The starting design is a 65-residue helical minibinder directed against a bacterial 2-amino-4-hydroxy-6-hydroxymethyldihydropteridine pyrophosphokinase. All structures and outcomes described here are computed, not measured.

Target sequence: MKYFLSLGSNVNAKENLDFAQKELKKILANVKSSSIYKTKAEGFNGDDFLNSVISGECNDSFDELNNKLKSLENAAARDRNAPKFSSRTLDIDIVLQIDEDDDILFESDEIQKYSFVSIPLKEII

Starting binder: RPLSPRMQRIMRTLDIAAEFSREAERLGVSEEDAQEVIAEVMPINDAGRDRALELIREAAARAAQ

Co-folded model of the target and the binder:
Amino acid sequence: MKYFLSLGSNVNAKENLDFAQKELKKILANVKSSSIYKTKAEGFNGDDFLNSVISGECNDSFDELNNKLKSLENAAARDRNAPKFSSRTLDIDIVLQIDEDDDILFESDEIQKYSFVSIPLKEII
Amino acid sequence: RPLSPRMQRIMRTLDIAAEFSREAERLGVSEEDAQEVIAEVMPINDAGRDRALELIREAAARAAQ
């Protein structure tokens, strides 16, 4: 099965996206990565967001892969004697799942809701 | 192999999103304002395309005043 994953981070964002890509290459075959896109933070003191999309292949089910993604998110929150918890330290979401015949098994509504998903996704699809 | 109708719709959605993003960037519209336009016109498809482009251009015009 082929998966497309949306990655986002606003805490040590470049480092956390690099960590995610490195770990995802251990889980997925034929990995492709989009450019990294930057968006300005909301409010006075927020950090900028970095977003990208990664595609790859594995035999895991949606739920099996999603459990592995949650483990990576948790590892990013704890790694480096991490700063205080942030819900945006690393987010990895499945946005598209395609079978070997290019039939869509899962499609997230985030694809049309967020340009930080659709733009990097278009780059590598 | 030809794309399925669902995949064709996704490719079209991505084309429209890219067009919108290029226009917002060309006009210097902030990411926040661009996101508000998208939220107002969703879903992003052929029916909403012209409305989204109209709104982003209006946002740019107000910012230039």
């Amino acid at each position: 099965m082929k998966y497309f994953l949306s990655l986002g981070s606003n805490v040590n964002a470049k480092e956390n996206l690099d960590f995610a890509q490195k770990e995802l290459k251990k889980i997925l075959a034929n990995v492709k990565s989009s450019s990294i896109y930057k968006t300005k933070a909301e409010g006075f003191n927020g950090d900028d967001f970095l977003n990208s999309v990664i595609s790859g292949e594995c035999n895991d089910s949606f739920d099996e892969l999603n459990n592995k993604l949650k483990s990576l998110e948790n590892a990013a929150a704890r790694d480096r004697n991490a700063p205080k918890f942030s819900s945006r330290t690393l987010d990895i979401d499945i946005v598209l799942q395609i079978d070997e015949d290019d039939d869509i098994l899962f499609e997230s509504d985030e694809i049309q809701k967020y340009s930080f998903v659709s733009i990097p996704l278009k780059e590598i699809i | 192999r030809p794309l399925s109708p669902r995949m064709q719709r996704i490719m079209r959605t991505l084309d429209i999103a890219a067009e919108f993003s290029r226009e917002a960037e060309r006009l210097g519209v902030s990411e926040e304002d661009a996101q508000e336009v998208i939220a107002e016109v969703m879903p992003i498809n052929d029916a909403g395309r012209d409305r989204a482009l109209e709104l982003i251009r209006e946002a740019a015009a107000r910012a230039a005043q």

Binder helix 1 supplies most of the interface. Its M7, I10, M11 and L14 cover a hydrophobic surface that includes target I98, I104, L121 and I125. Around them, binder R6 and R9 form salt bridges with target E107, and binder D15 with target K122. From the binder's loops, R1 pairs with target D101 and M42 rests on target K113. Each mutant is made from, and compared with, the best design so far, called the parent.

## Mutant 1

R9D, I10H and L14D replace the arginine paired with target E107, the isoleucine against target I104 and E107, and the leucine among target S118, L121, K122 and I125. The changes are predicted to weaken binding greatly. The binder can no longer be placed reliably. Charge or polarity on the hydrophobic face is a plausible cause, though the individual effects cannot be separated.

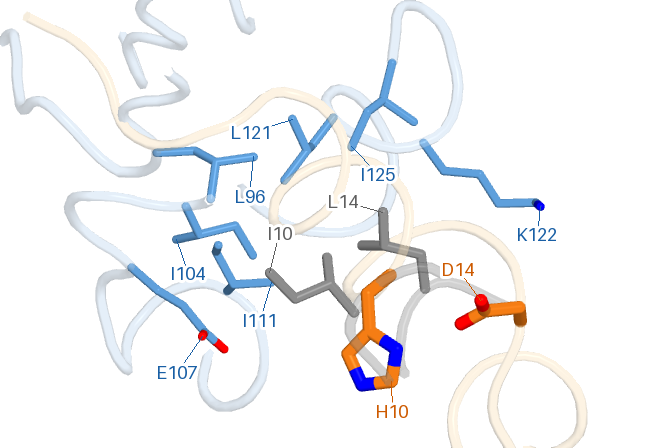
I10H and L14D laid onto the parent's pose near target I104, L121 and I125, with old side chains gray, new ones orange and target residues blue. Only one of the repeated predictions is pictured each time, with dashes for its possible hydrogen bonds; the text follows the consensus of the predictions, so the two can differ.

## Mutant 2

E31D shortens a helix 2 residue that grazes target S115. Predicted binding is on par with that of the parent, which is retained. D31 brushes target T39 instead, and trading one marginal contact for another at the same charge probably matters little.

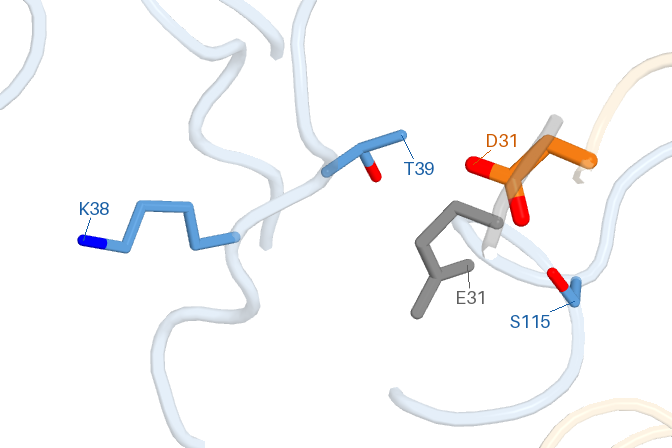
E31D with target K38, T39 and S115.

## Mutant 3

M11Q, L14E and Q35V alter, respectively, a contact with target I125, the packing around target L121, and a faint contact with target K113 and Y114. If tested, this mutant should come out far behind the parent. No dependable binding mode emerges, possibly because two hydrophobic side chains on helix 1 become polar at once.

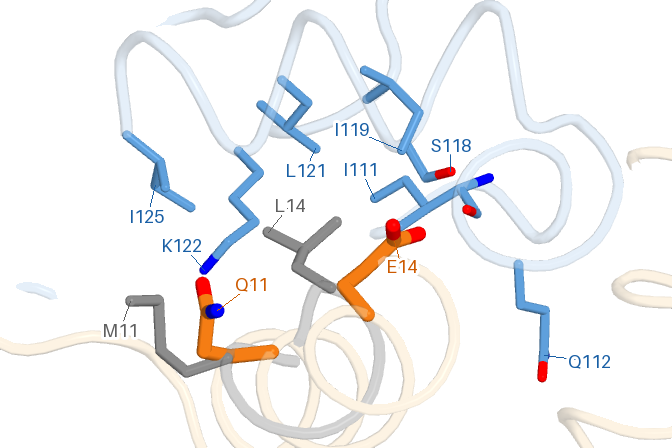
L14E and M11Q laid onto the parent's pose near target S118, L121, K122 and I125.

## Mutant 4

I10T puts a smaller, polar residue where isoleucine meets target I104 and E107. According to the model, it likely diminishes binding. Its contacts are uncertain, but threonine presumably covers less hydrophobic surface and brings a hydroxyl that is costly to bury.

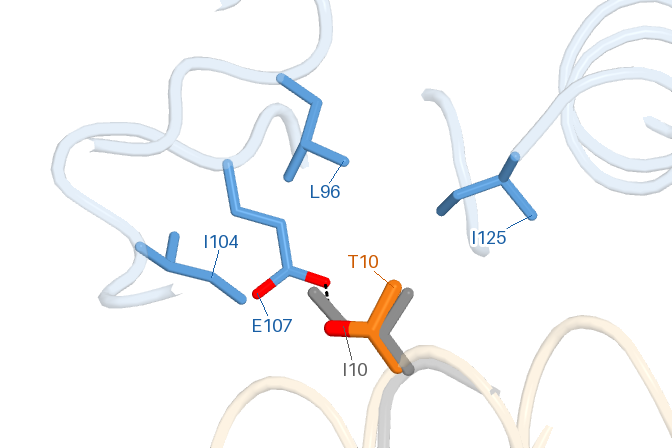
I10T with target L96, I104, E107 and I125.

## Mutant 5

S4Y, M7I and R9H affect a loop serine skimming target D102 and D103, the methionine on target I98 and I104, and a salt bridge to target E107. Set against the parent, the mutant has inferior computed binding. Its position on the target is unresolved. A β-branched residue may fit position 7 less well than flexible methionine, but the other changes could also contribute.

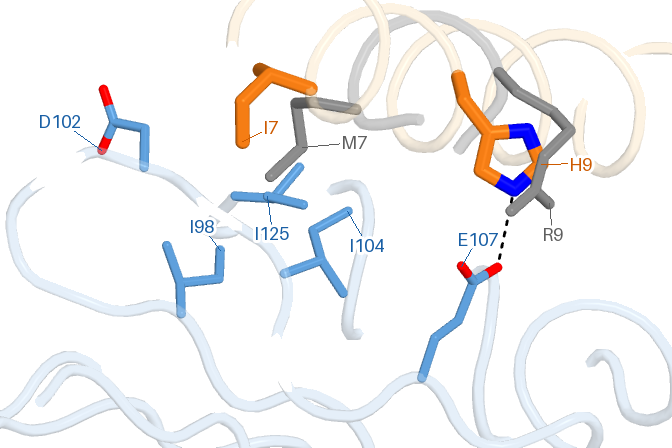
M7I and R9H with target I98, I104 and E107.

## Mutant 6

I10L exchanges the isoleucine on target I104 and E107 for its isomer. It is predicted to improve binding, and this mutant becomes the parent. L10 keeps target I104 and now reaches target L96, suggesting that branching farther from the backbone suits this hydrophobic patch. The salt bridge from binder R9 to target E107 is lost, so it appears dispensable.

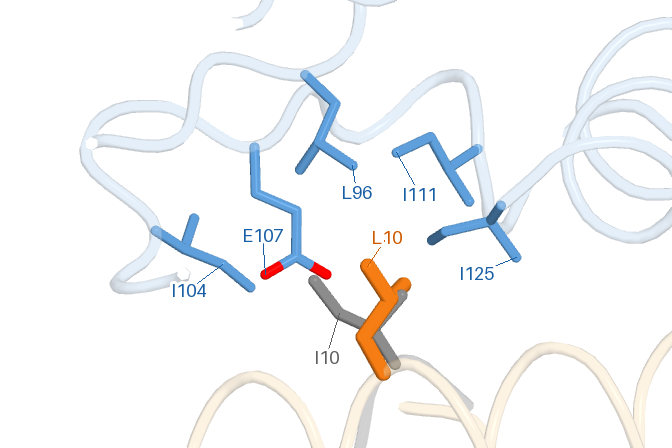
I10L with target L96, I104 and E107.

## Mutant 7

M11I, L14H and A18D change successive turns of helix 1, where M11 touches target I125, L14 sits by target L121, and A18 meets target K122. Modelled binding is far worse than that of the parent. No convincing complex forms. Although aspartate could in principle pair with target K122, the added polarity at positions 14 and 18 may disrupt close packing.

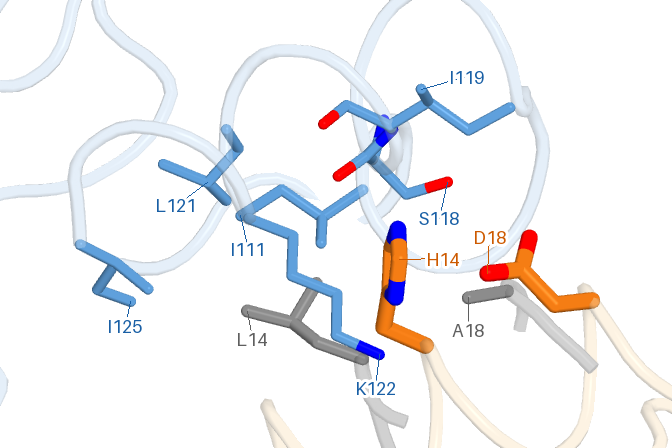
L14H and A18D with target S118, L121, K122 and I125.

## Mutant 8

S4F, L10H and Q35E replace the serine near target D102 and D103, the leucine on target L96 and I104, and a glutamine now against target Y114. In a test, this mutant would be expected to fall far behind the parent. Its interface is undefined. L10H is a likely contributor, since polar threonine is also unfavorable at that position.

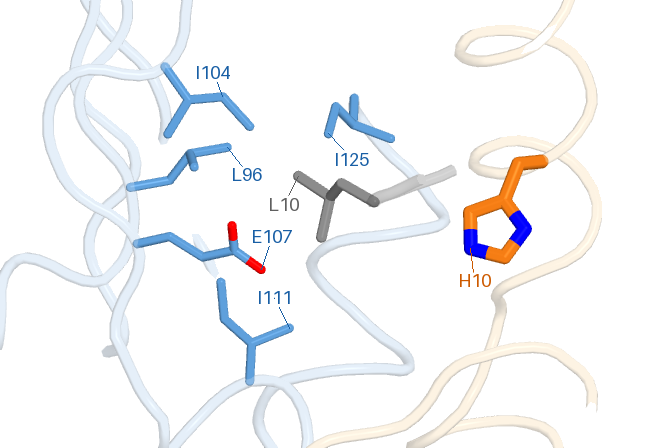
L10H laid onto the parent's pose near target L96, I104 and I111.

## Mutant 9

M7N, D15Y and P43S alter the methionine on target I98 and I104, the aspartate paired with target K122, and a proline just reaching target Q112. The model indicates that they likely diminish binding sharply. It finds no trustworthy placement, perhaps because hydrophobic packing and a salt bridge are removed together.

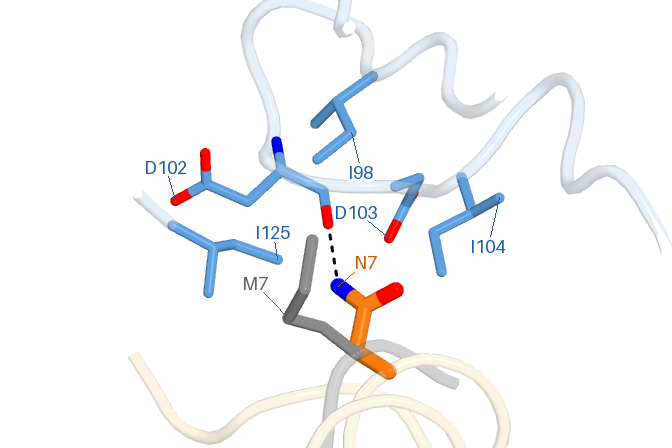
M7N with target I98, D102 and I104.

## Mutant 10

E32R reverses the charge of a helix 2 residue that has no persistent target contact. Compared with the parent, the mutant has superior predicted binding, and the change is carried forward. R32 lies against target E42. No salt bridge is assigned, but a positive side chain plausibly suits this acidic neighbor better than a negative one.

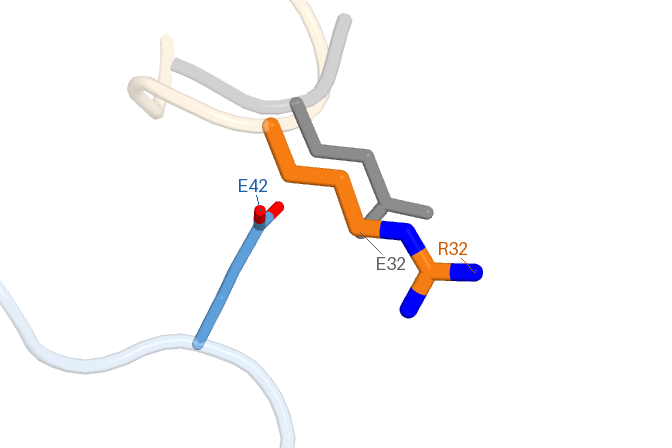
E32R with target E42.

## Mutant 11

M7V, L14E and I38W replace the methionine on target I98 and I104, the leucine by target L121 and I125, and a helix 2 isoleucine on target K113. Together they are predicted to weaken binding severely. The new contacts cannot be assigned. Shorter reach at position 7, buried charge at 14 and bulk at 38 could each play a part.

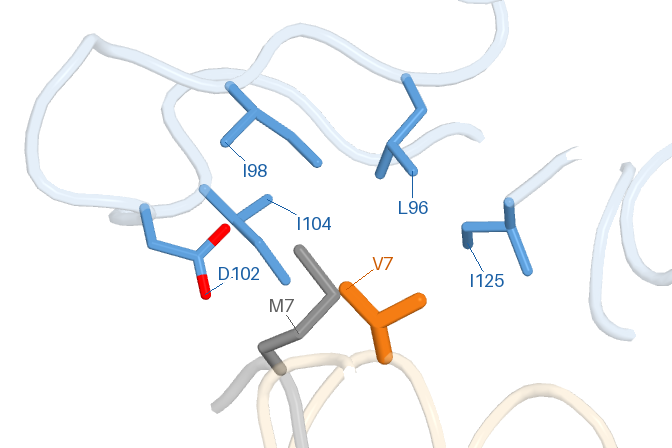
M7V with target L96, I98 and I104.

## Mutant 12

T13I, M42G and E58R change a threonine on target Q112, the loop methionine on target Q112 and K113, and a helix 3 residue outside the interface. Computed binding is much worse than that of the parent. I13 still touches target Q112, but G42 loses the methionine's contacts, and binder I44 loses its packing and backbone hydrogen bond to target Q112. Gains elsewhere, including the restored salt bridge of binder R9, do not compensate. Glycine may loosen the loop, although it is not tested alone.

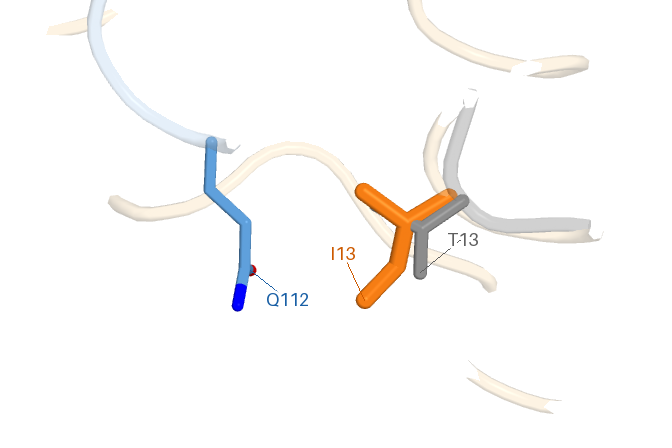
T13I with target Q112.

## Mutant 13

S21A, Q35E and G48T alter a serine on target I119, the glutamine on target Y114, and a helix 3 glycine with no lasting target contact. If tested, this mutant should come out ahead, and it becomes the parent. A21 only grazes target S115 and I119, E35 stays on target Y114, T48 makes no stable contact, and binder R32 leaves target E42. These contacts do not explain the gain, though E35 might benefit from the charge of nearby target K113.

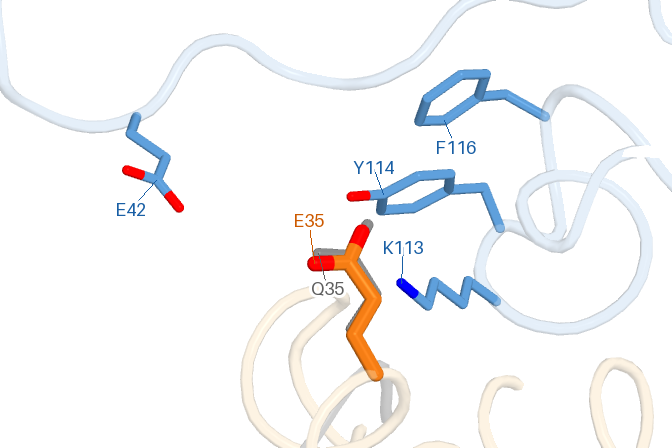
Q35E with target E42, K113, Y114 and F116.

## Mutant 14

R6V replaces a helix 1 arginine that lies along target I104, hydrogen-bonds to its backbone and pairs with target E107. By the model's account, it likely diminishes binding greatly. V6 retains only the packing, and other contacts shift: binder M7 leaves target I104 and meets target I125, while binder A18 leaves target K122. The arginine's polar interactions probably help hold the helix in register.

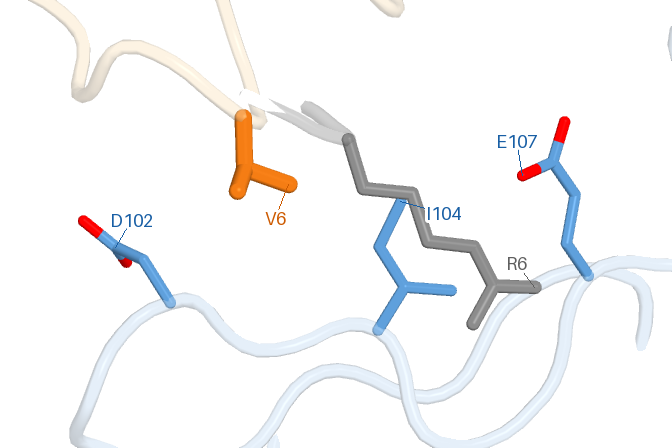
R6V with target D102, I104 and E107.

## Mutant 15

L14F, A21L and I44M change the leucine by target L121, the alanine close to target S115 and I119, and the loop isoleucine on target Q112. Beside the parent, the mutant shows far inferior modelled binding. It has no well-defined docking position. All the new residues are hydrophobic, so excess size or altered shape is the likelier problem.

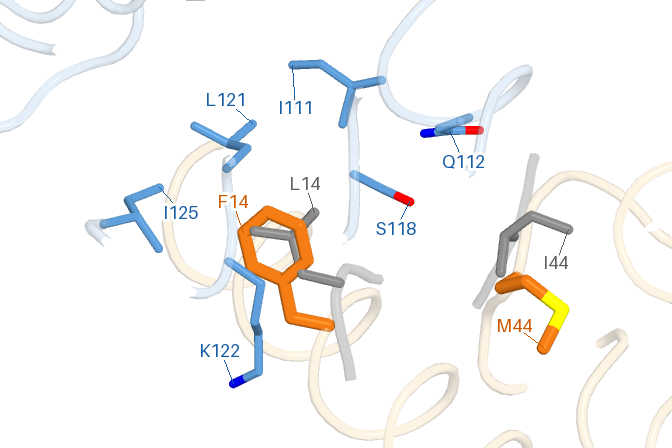
L14F and I44M with target Q112, S118, L121 and I125.

## Mutant 16

M11L, A21S and A34L replace the methionine on target I125, the alanine skimming target S115 and I119, and a helix 2 alanine with no regular target contact. The changes are predicted to improve binding and are all kept. L11 remains on target I125, the restored S21 settles against target I119, and L34 stays out of the interface. Better packing, at the interface or within the binder, may be responsible, but no single change can be credited.

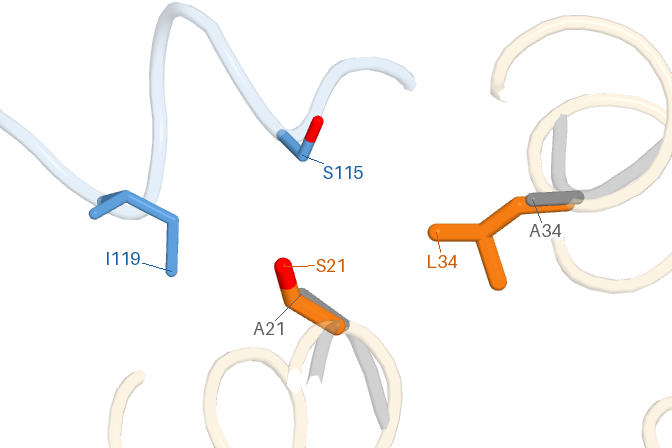
A21S and A34L with target S115 and I119.

## Mutant 17

L10A trims the leucine on target L96 and I104 to a methyl group. Expected binding is far worse than that of the parent. The binder's placement becomes uncertain, presumably because alanine is too short to fill the patch. Being nonpolar appears insufficient here.

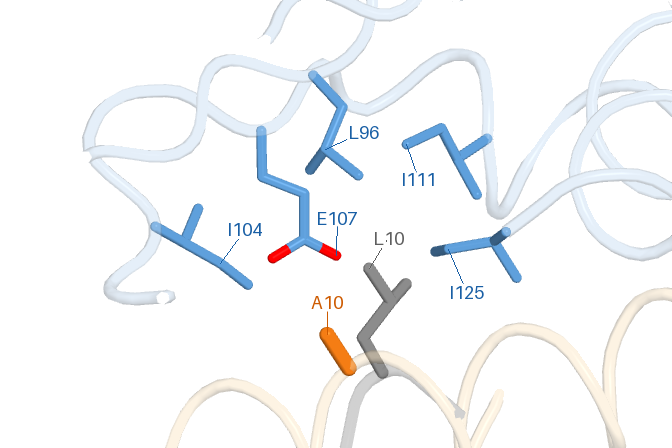
L10A with target L96, I104 and I111.

## Mutant 18

I38W enlarges a helix 2 residue that, in this parent, only brushes target Q112 and K113. On testing, it would be expected to finish far behind the parent. W38 hydrogen-bonds to the backbone of target Q112 and lies across target K113, Y114 and S115. However, binder E31 loses its hydrogen bond to target S115, and binder I44 its packing on target Q112. The ring may displace interactions worth more than those it adds.

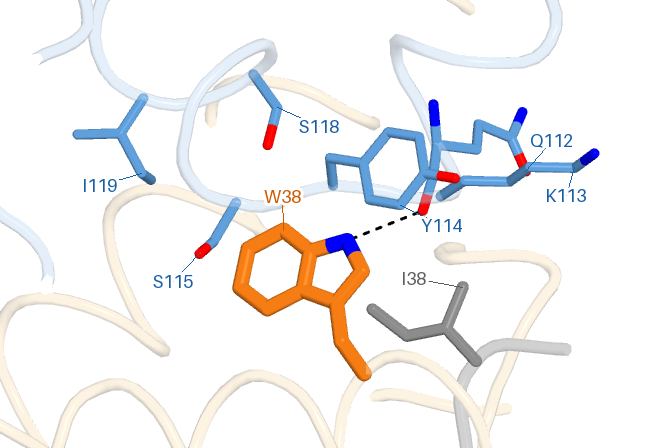
I38W with target Q112, K113, Y114 and S115.

## Mutant 19

L14E, here on its own, replaces the leucine among target S118, L121, K122 and I125. From the model, it likely diminishes binding by a wide margin. No reliable complex is obtained. The cost of burying a carboxylate probably outweighs any attraction to target K122, and this change could suffice to explain mutants 3 and 11.

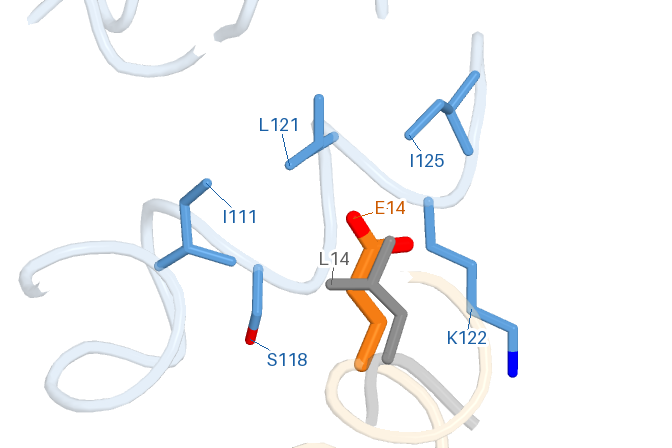
L14E with target S118, L121, K122 and I125.

## Final design and target preferences

The best design overall is mutant 16, which carries I10L, M11L, E32R, A34L, Q35E and G48T. It is predicted to bind far better than the starting design, and its interface is modelled with confidence.

Final binder: RPLSPRMQRLLRTLDIAAEFSREAERLGVSERDLEEVIAEVMPINDATRDRALELIREAAARAAQ

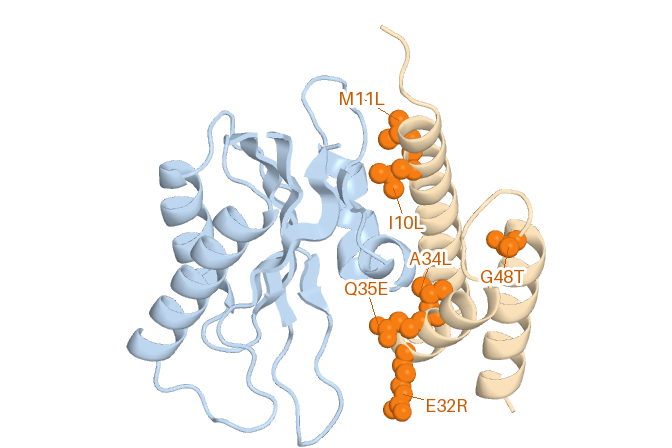
The final complex, with the target pale blue, the binder pale orange and side chains that differ from the start as orange spheres.

The predictions favor an aliphatic face on binder helix 1. Leucine is the best residue tried at position 10, against target L96 and I104, and at position 14, against target S118, L121, K122 and I125. Binder M7 on target I98 and I104, and leucine or methionine at position 11 on target I125, extend this face, although neither position is varied alone.

At the edges, the predictions favor keeping binder R6, which engages target E107 and the backbone of target I104, whereas the salt bridge of binder R9 seems optional. The best model also pairs binder D15 with target K122, sets binder E31 and E35 against target S115 and Y114, and holds binder M42 and I44 on target Q112. Arginine is preferred to glutamate at binder position 32, though its contact does not persist.

The predictions argue against small or polar residues at position 10, negative charge at 14, valine at 6 and tryptophan at 38. Less directly, they also caution against rings at position 14 and glycine at binder position 42.